The target is proteasome assembly chaperone 3: MDLSLGFPVKTKLYSRSICGTPTDFSFSAYDDHLLLIITQLGTSGTVIAASTDTAFNSSTPTYSTSVLMGKRDEPLLTICARRIMEAAGQAGCMRPMIICLGLRSHTPDALREVCTAVGEDNLWS

The starting minibinder: SRRERRRQVRQILRFARIALGDGDVDDESLRKFIRIIRRLARNAFGDEEVREIMREVRRMVREARQ

Here is the predicted structure of the unmutated complex.
Amino acid sequence: MDLSLGFPVKTKLYSRSICGTPTDFSFSAYDDHLLLIITQLGTSGTVIAASTDTAFNSSTPTYSTSVLMGKRDEPLLTICARRIMEAAGQAGCMRPMIICLGLRSHTPDALREVCTAVGEDNLWS
Amino acid sequence: SRRERRRQVRQILRFARIALGDGDVDDESLRKFIRIIRRLARNAFGDEEVREIMREVRRMVREARQ
């Protein structure tokens, strides 16, 4: 019997360049939540909760987001978080996610690259 | 293993540090933040580690807001 089945959290840590800036990715898969931290050196992060909901009588899931902490007037962050949650849902992972996003500049190009990188890395499988 | 567990504790504390930033947050956001950290810690650790994590998080908050 492997007694660590309930303790070790699956974690993936790595860095890649986002619009030319080194960016740290940290993914942790808990039993009832996913935690995704994406930050660049010297940044603080906006914390966003993302979840999937499938309405009764509907096969199409909806994805909701809520800013828990940080800047609330940056809709690009919310859009990025929603796309990340959608990618996880399409891969079959329906656990809600806490996403911490902190880039030096939250430009459309940078956030688009983040979403692409997360999808290519398939962190949830 | 003990080393992997300590690495996971450091990751939660790293998340706490990044999310708290310079401590310029309102009380409601801070309460939600504290609840999230506790939930993540309880999901991964026993009571002793959870108490240790929450002690360190409260210290971070006090220092950031002074």
């Amino acid at each position: 019997m492997d007694l660590s089945l309930g303790f070790p959290v699956k974690t993936k840590l790595y860095s890649r360049s986002i619009c030319g800036t080194p960016t740290d990715f940290s993914f942790s898969a808990y039993d009832d939540h996913l935690l995704l931290i994406i930050t660049q050196l010297g940044t603080s992060g906006t914390v966003i909760a993302a979840s999937t909901d499938t309405a009764f009588n509907s096969s199409t899931p909806t994805y909701s987001t809520s800013v828990l902490m940080g800047k609330r007037d940056e809709p690009l962050l919310t859009i990025c978080a929603r796309r990340i949650m959608e990618a996880a849902g399409q891969a079959g992972c329906m656990r809600p996610m806490i996403i911490c996003l902190g880039l030096r500049s939250h430009t459309p190009d940078a956030l688009r690259e983040v979403c692409t990188a997360v999808g290519e890395d398939n962190l949830w499988s | 293993s003990r080393r992997e567990r300590r690495r996971q504790v450091r990751q939660i504390l790293r998340f706490a540090r990044i999310a708290l930033g310079d401590g310029d947050v309102d009380d409601e956001s801070l309460r939600k933040f504290i609840r999230i950290i506790r939930r993540l810690a309880r999901n991964a650790f026993g009571d002793e580690e959870v108490r240790e994590i929450m002690r360190e998080v409260r210290r971070m908050v006090r220092e950031a807001r002074q």

All structures and binding outcomes here are computed predictions, not measurements.

## Round 1: position 22

We change aspartate 22 to serine in the binder's first helix, where the aspartate makes no lasting contact with the target. The variant shows a predicted gain in affinity and becomes the working design. Ser22 grazes the target's Ser44, Gly45 and Gly70, while binder Leu20, Ile36 and Leu40 gain contacts with target Met69, Ile98 and His33, respectively. A small, neutral residue may sit more easily beside these loops than a charged one.

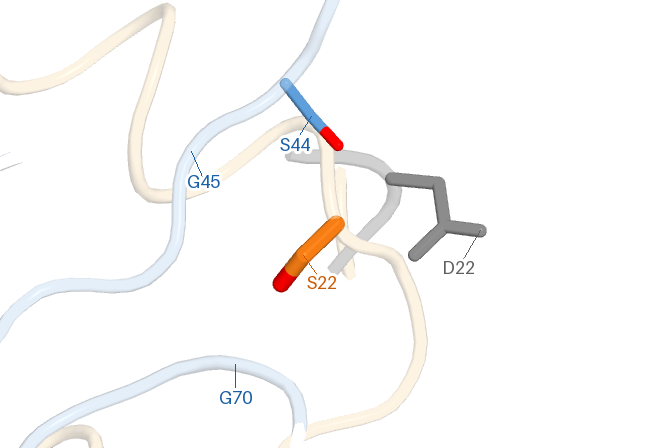
Aspartate 22 (gray) to serine (orange), with target Ser44, Gly45 and Gly70 in blue and the old binder laid onto the new pose. In every panel, a dashed line is a polar contact in that particular model; some don't hold up in repeat predictions, and the text doesn't count them.

## Round 2: position 18

Next is isoleucine 18 to leucine. This first-helix isoleucine touches target Thr39, Ser44 and Cys100 and shares a backbone hydrogen bond with Gly45. Predicted affinity increases over the working design, and the substitution stays. Leucine keeps all but the Ser44 contact, so contacts alone do not explain the gain; its greater preference for helices may contribute.

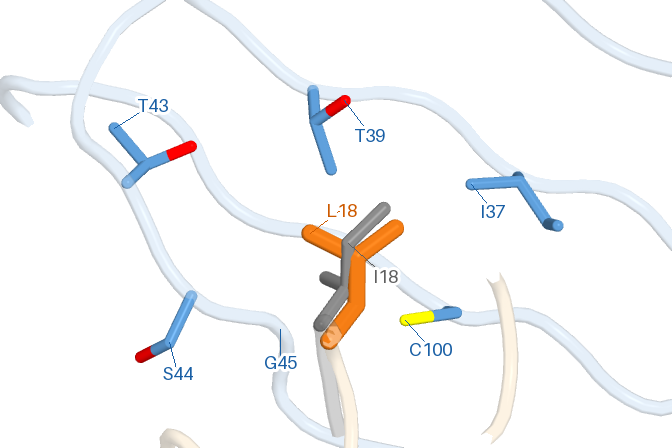
Isoleucine 18 to leucine, near target Thr39, Ser44, Gly45 and Cys100.

## Round 3: positions 8 and 30

We change glutamine 8 to methionine and leucine 30 to valine. Gln8, in the first helix, touches target Val9 and hydrogen-bonds to Thr11; Leu30, in the second, brushes target Met69. The mutant's modelled binding is greatly diminished, and it is dropped. Met8 meets target Phe7 and Val9 without the hydrogen bond, and Val30 loses steady contact. Either loss could matter.

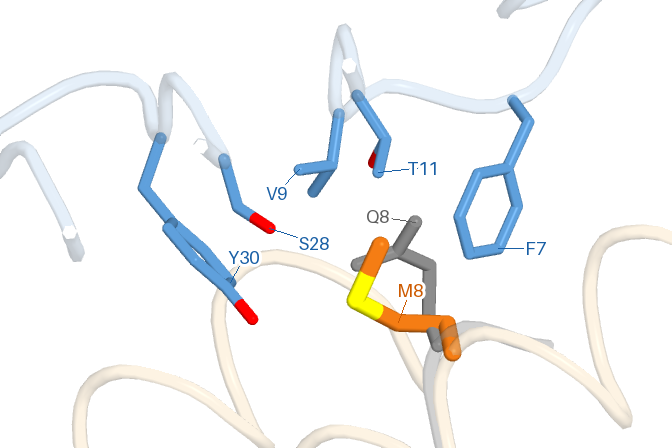
Glutamine 8 to methionine, near target Phe7, Val9 and Thr11.

## Round 4: positions 15 and 20

In the first helix, we change phenylalanine 15 to valine and leucine 20 to phenylalanine. Phe15 rests against target Leu35, Val47, Ile98 and Cys100, while Leu20 grazes target Met69. The pair is predicted to bind far more loosely and is set aside. Phe20 settles against Met69, and Val15 reaches target Ile37 but loses Ile98 and Cys100. Valine may underfill this hydrophobic patch, although the two effects cannot be separated.

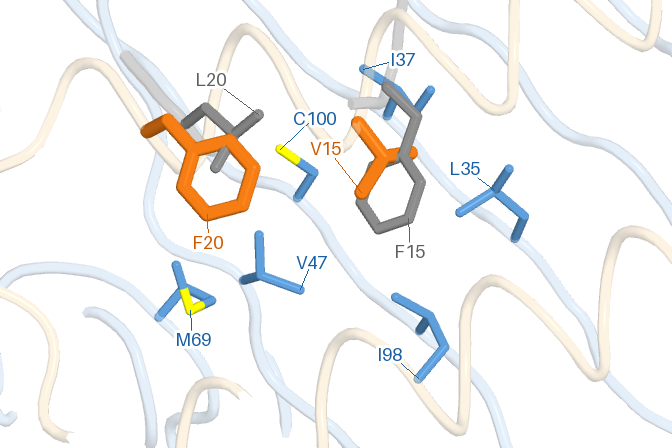
Phenylalanine 15 to valine and leucine 20 to phenylalanine, with target Leu35, Met69, Ile98 and Cys100.

## Round 5: position 44

We change alanine 44 to leucine in the second helix, where alanine lightly touches target Gly6, Phe7, Val9 and Tyr30. The variant shows a computed loss in affinity, so alanine stays. Leucine presses more fully against Phe7, Val9 and Tyr30, but that extra contact may amount to crowding.

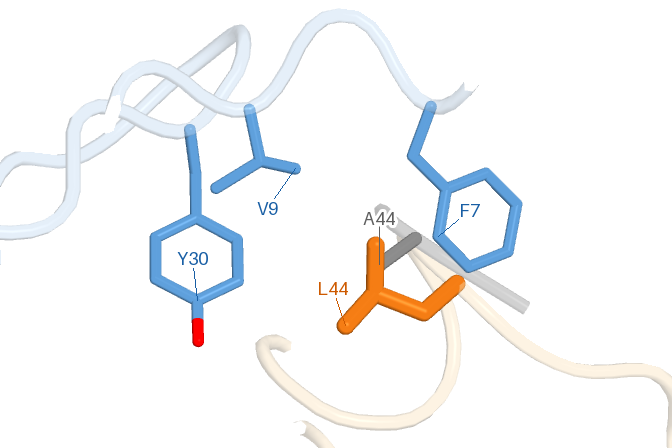
Alanine 44 to leucine, beside target Phe7, Val9 and Tyr30.

## Round 6: position 15

Changing phenylalanine 15 to aspartate replaces the ring lying against target Leu35, Val47, Ile98 and Cys100. Predicted affinity decreases sharply, and we keep phenylalanine. The variant has no reliable placement on the target, plausibly because burying a charge among nonpolar side chains is costly.

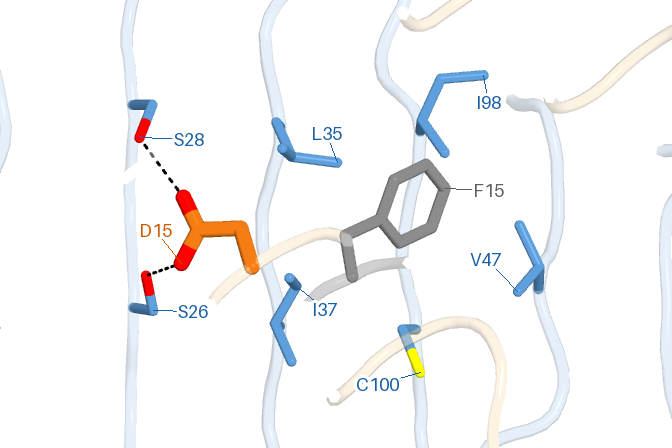
Phenylalanine 15 to aspartate, with target Leu35, Val47, Ile98 and Cys100.

## Round 7: position 4

Early in the first helix, we change glutamate 4 to alanine. The glutamate only skims target Val9. Modelled binding is enhanced, and this mutant becomes the working design. Binder Ala4, Arg5 and Gln8 now touch target Phe7, and Gln8 adds a hydrogen bond to target Ser28. Removing a long, charged side chain may let the aromatic ring approach.

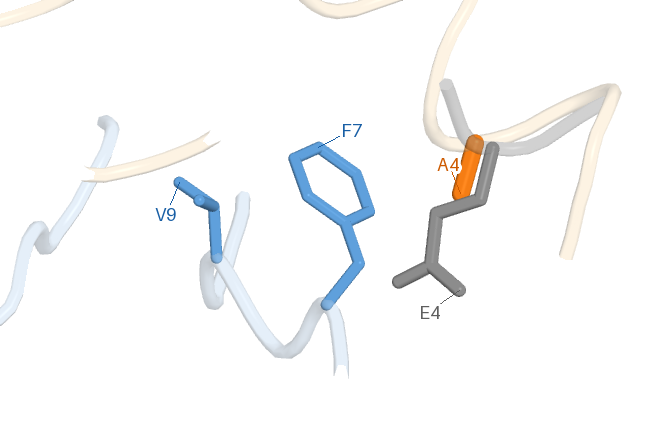
Glutamate 4 to alanine, beside target Phe7 and Val9.

## Round 8: positions 15 and 40

We change phenylalanine 15 to tyrosine and leucine 40 to tyrosine. Phe15 occupies its hydrophobic patch, and Leu40, in the second helix, touches target Tyr30 and His33. Binding is expected to be far looser, and neither is kept. No dependable bound arrangement emerges. A buried hydroxyl at 15 or excess bulk at 40 could be responsible.

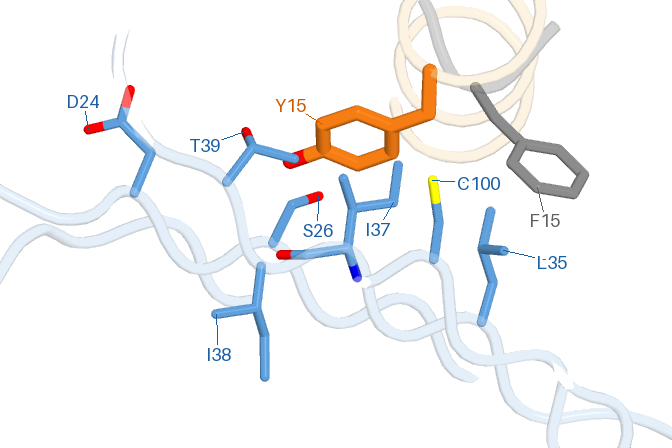
Phenylalanine 15 to tyrosine, laid onto the earlier design's pose, near target Leu35, Ile37 and Cys100.

## Round 9: position 8

We change glutamine 8 to serine. The glutamine now touches target Phe7, Val9 and Tyr30 and hydrogen-bonds to Thr11, Ser28 and Tyr30. The variant shows a predicted loss in affinity and is dropped. Serine retains only Val9, probably being too short to reach the polar partners. Binder Ala44 and Phe45 also lose target Phe7.

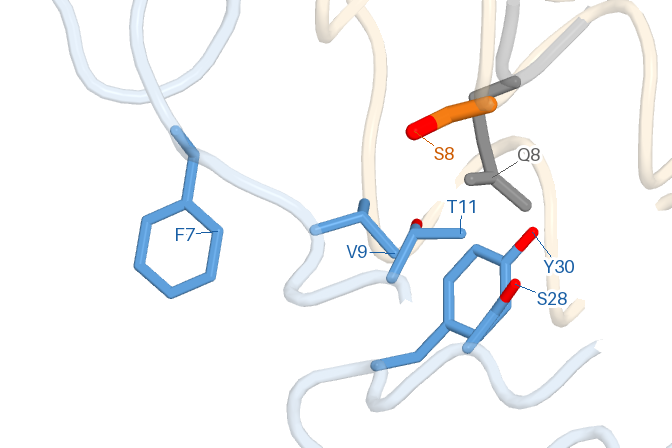
Glutamine 8 to serine, with target Val9, Thr11, Ser28 and Tyr30.

## Round 10: positions 11 and 44

We combine glutamine 11 to serine with alanine 44 to leucine. Gln11, in the first helix, hydrogen-bonds to target Ser26; Ala44 touches target Phe7 and Tyr30. Computed affinity decreases greatly, and the working design stands. The variant cannot be placed with confidence. Leu44 is already unfavorable alone in round 5, and shortening Gln11 may compound that by removing its hydrogen bond.

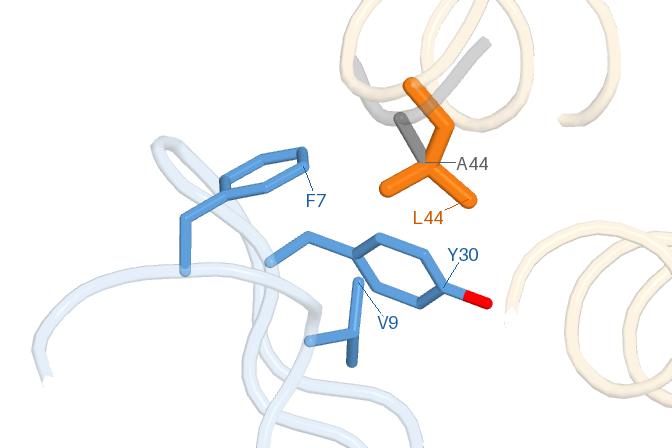
Alanine 44 to leucine, near target Phe7, Val9 and Tyr30.

## Round 11: positions 12 and 18

In the first helix, we change isoleucine 12 to glutamate and leucine 18 to tryptophan. Ile12 brushes target Tyr30; Leu18 contacts target Thr39, Gly45 and Cys100. The mutant's predicted binding is greatly diminished, and both are discarded. Its position on the target is uncertain, so the new charge and the bulky ring both remain possible causes.

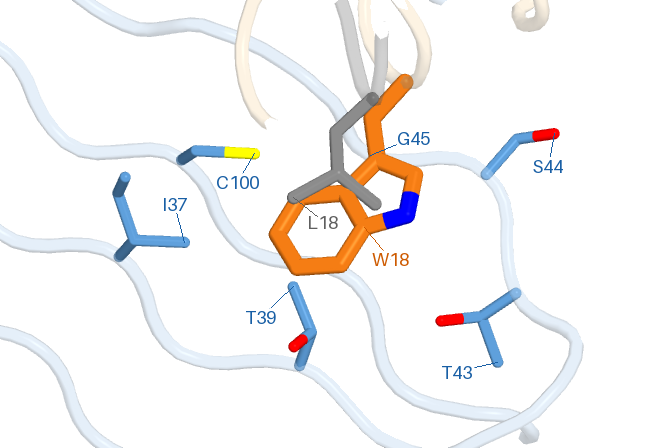
Leucine 18 to tryptophan, with target Thr39, Gly45 and Cys100.

## Round 12: position 19

Next is alanine 19 to valine, where the first helix grazes target Gly45, Val47 and Met69. It is predicted to bind far more loosely than the working design and is not kept. No convincing complex forms. The helix probably passes too close to the target here to admit a branched side chain.

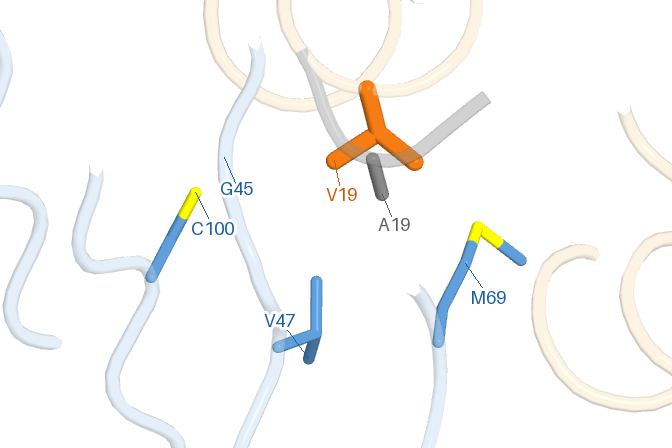
Alanine 19 to valine, facing target Gly45, Val47 and Met69.

## Round 13: position 5

We change arginine 5 to tryptophan, replacing a first-helix residue that leans against target Phe7. The variant shows a large predicted loss in affinity, so arginine stays. Trp5 still touches Phe7, but binder Gln8 and Phe45 lose it, and Gln8 no longer lies against target Tyr30. The rigid ring may disturb its neighbors' packing.

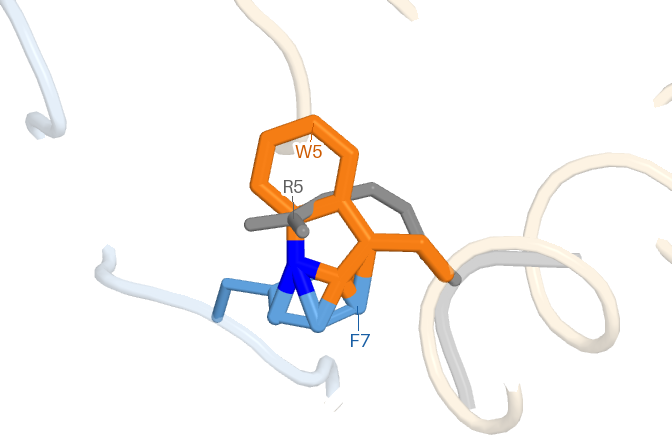
Arginine 5 to tryptophan, beside target Phe7.

## Round 14: positions 19 and 46

We change alanine 19 to glycine and glycine 46 to arginine. Ala19 skims target Gly45, Val47 and Met69; Gly46, in a binder loop, has no lasting partner. Predicted affinity increases, and both enter the working design. Their own contacts are unchanged, but binder Phe33 gains target Val47 and binder Leu40 gains target Leu35. Glycine may allow a closer approach, consistent with round 12, though Arg46 could also contribute.

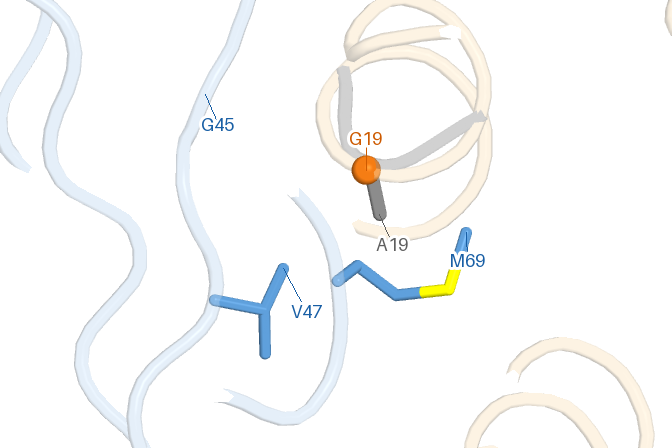
Alanine 19 to glycine, facing target Gly45, Val47 and Met69.

## Round 15: positions 12 and 45

We change isoleucine 12 to leucine and phenylalanine 45 to leucine. Ile12 grazes target Tyr30, while Phe45, in the binder loop, now has no steady contact. The mutant's modelled binding is enhanced, and both are kept. Leu12 brushes target Tyr30 and Leu35, and Leu45 remains without a partner. Binder Phe15 gains target Ile37 and binder Leu30 gains target Met69, while Leu40 leaves Leu35. This suggests subtle repacking, attributable to neither substitution alone.

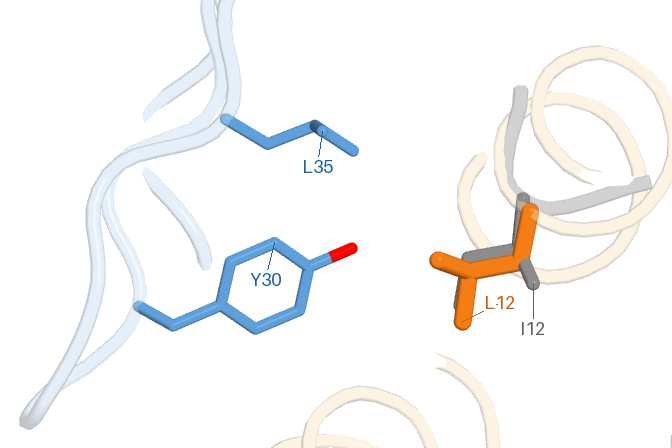
Isoleucine 12 to leucine, near target Tyr30 and Leu35.

## Round 16: position 8

We return to glutamine 8 to serine. Gln8 now touches target Val9 and hydrogen-bonds to Thr11 and Tyr30. Predicted binding is about the same, and the working design is unchanged. Ser8 merely grazes Val9, but binder Arg7 meets target Thr11, and binder Asn43 gains a backbone hydrogen bond with target Phe7. These may compensate, and glutamine has less to lose than in round 9.

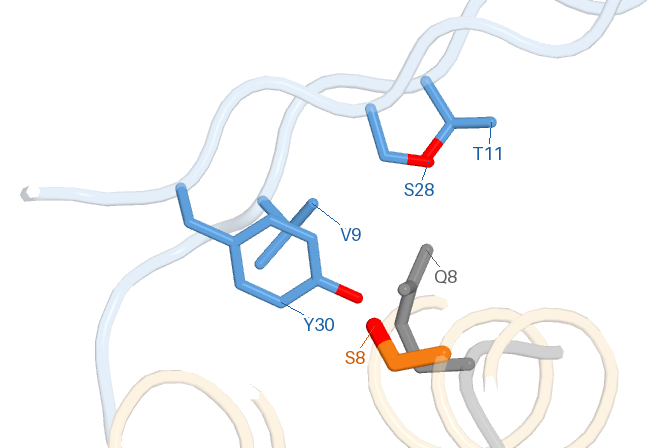
Glutamine 8 to serine, near target Val9, Thr11 and Tyr30.

## Round 17: positions 21 and 33

We change glycine 21 to alanine and phenylalanine 33 to leucine. Gly21, in the first helix, brushes target Ser44; Phe33, in the second, touches target Val47 and Met69. The variant shows a large computed loss in affinity and is dropped. Ala21 loses contact, Leu33 keeps only Met69, and the binder shifts, breaking hydrogen bonds from its Gln11 and Arg14 to target Ser26 and Thr39. Either substitution could drive the shift.

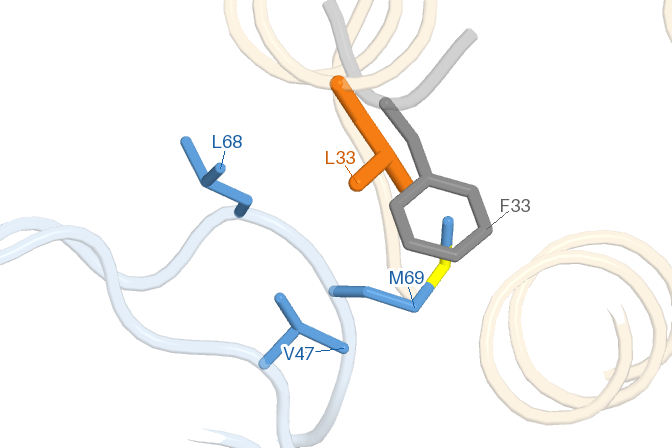
Phenylalanine 33 to leucine, with target Val47, Leu68 and Met69.

## Round 18: position 40

Changing leucine 40 to valine shortens a side chain touching target Tyr30 and His33. Predicted affinity decreases, so leucine stays. Valine reaches only Tyr30, and binder Asn43 loses its contact with Tyr30 and its hydrogen bond to the target's Asp31 backbone. Leucine's reach probably helps seat this end of the helix.

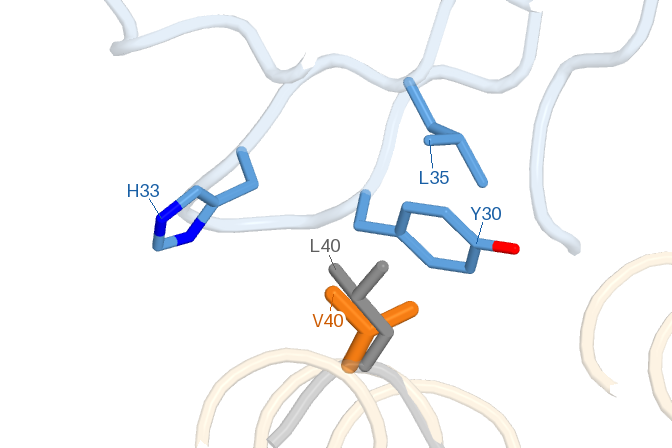
Leucine 40 to valine, near target Tyr30, His33 and Leu35.

## Round 19: positions 33 and 40

We change phenylalanine 33 to methionine and leucine 40 to tryptophan. Phe33 touches target Val47 and Met69, and Leu40 touches target Tyr30 and His33. The mutant's modelled binding is greatly diminished, and neither is kept. Met33 loses Val47, while Trp40 adds target Leu35 and Ile98. Binder Leu18 also loses its backbone hydrogen bond to target Gly45. Tryptophan may wedge the surfaces apart, or the missing Phe33 ring may be the cause.

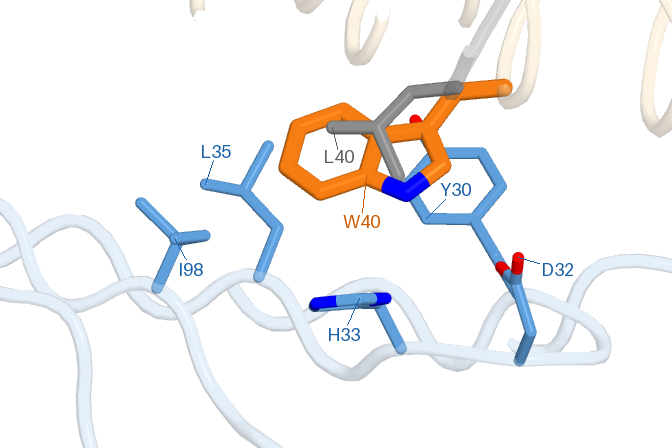
Leucine 40 to tryptophan, with target Tyr30, His33, Leu35 and Ile98.

## What the predictions favor

The best design comes from round 15 and is predicted to bind far better than the start, with a confidently modelled interface. It carries glutamate 4 to alanine, isoleucine 12 to leucine, isoleucine 18 to leucine, alanine 19 to glycine, aspartate 22 to serine, phenylalanine 45 to leucine and glycine 46 to arginine.

Its sequence: SRRARRRQVRQLLRFARLGLGSGDVDDESLRKFIRIIRRLARNALRDEEVREIMREVRRMVREARQ

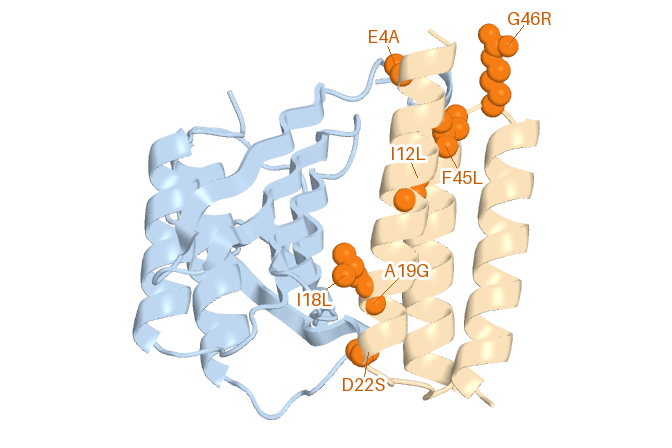
The final complex, with the target pale blue, the binder pale orange and side chains that differ from the start as orange spheres.

The predictions favor a hydrophobic center on the target's strands. Binder Phe15 covers target Leu35, Ile37, Val47, Ile98 and Cys100, flanked by Leu18 at target Thr39, Phe33 at target Val47 and Met69, and Leu40 at target Tyr30 and His33. Polar side chains surround it: binder Gln8, Gln11 and Arg14 hydrogen-bond to target Thr11, Ser26 and Thr39, although the value of Gln8 depends on context. Binder Asp24 and Arg39 form salt bridges with target Arg72 and Asp32, and binder Asn43 hydrogen-bonds to target Asp31 and Asp32.

Small, uncharged residues are favored at binder positions 4, 19, 22 and 44. The predictions argue against charge at 15, a shorter side chain at 40, tryptophan at 5 and added bulk at 19 or 44. Less certainly, since the evidence comes from paired substitutions, they also favor keeping phenylalanine at 33 and avoiding large rings at 18 and 40.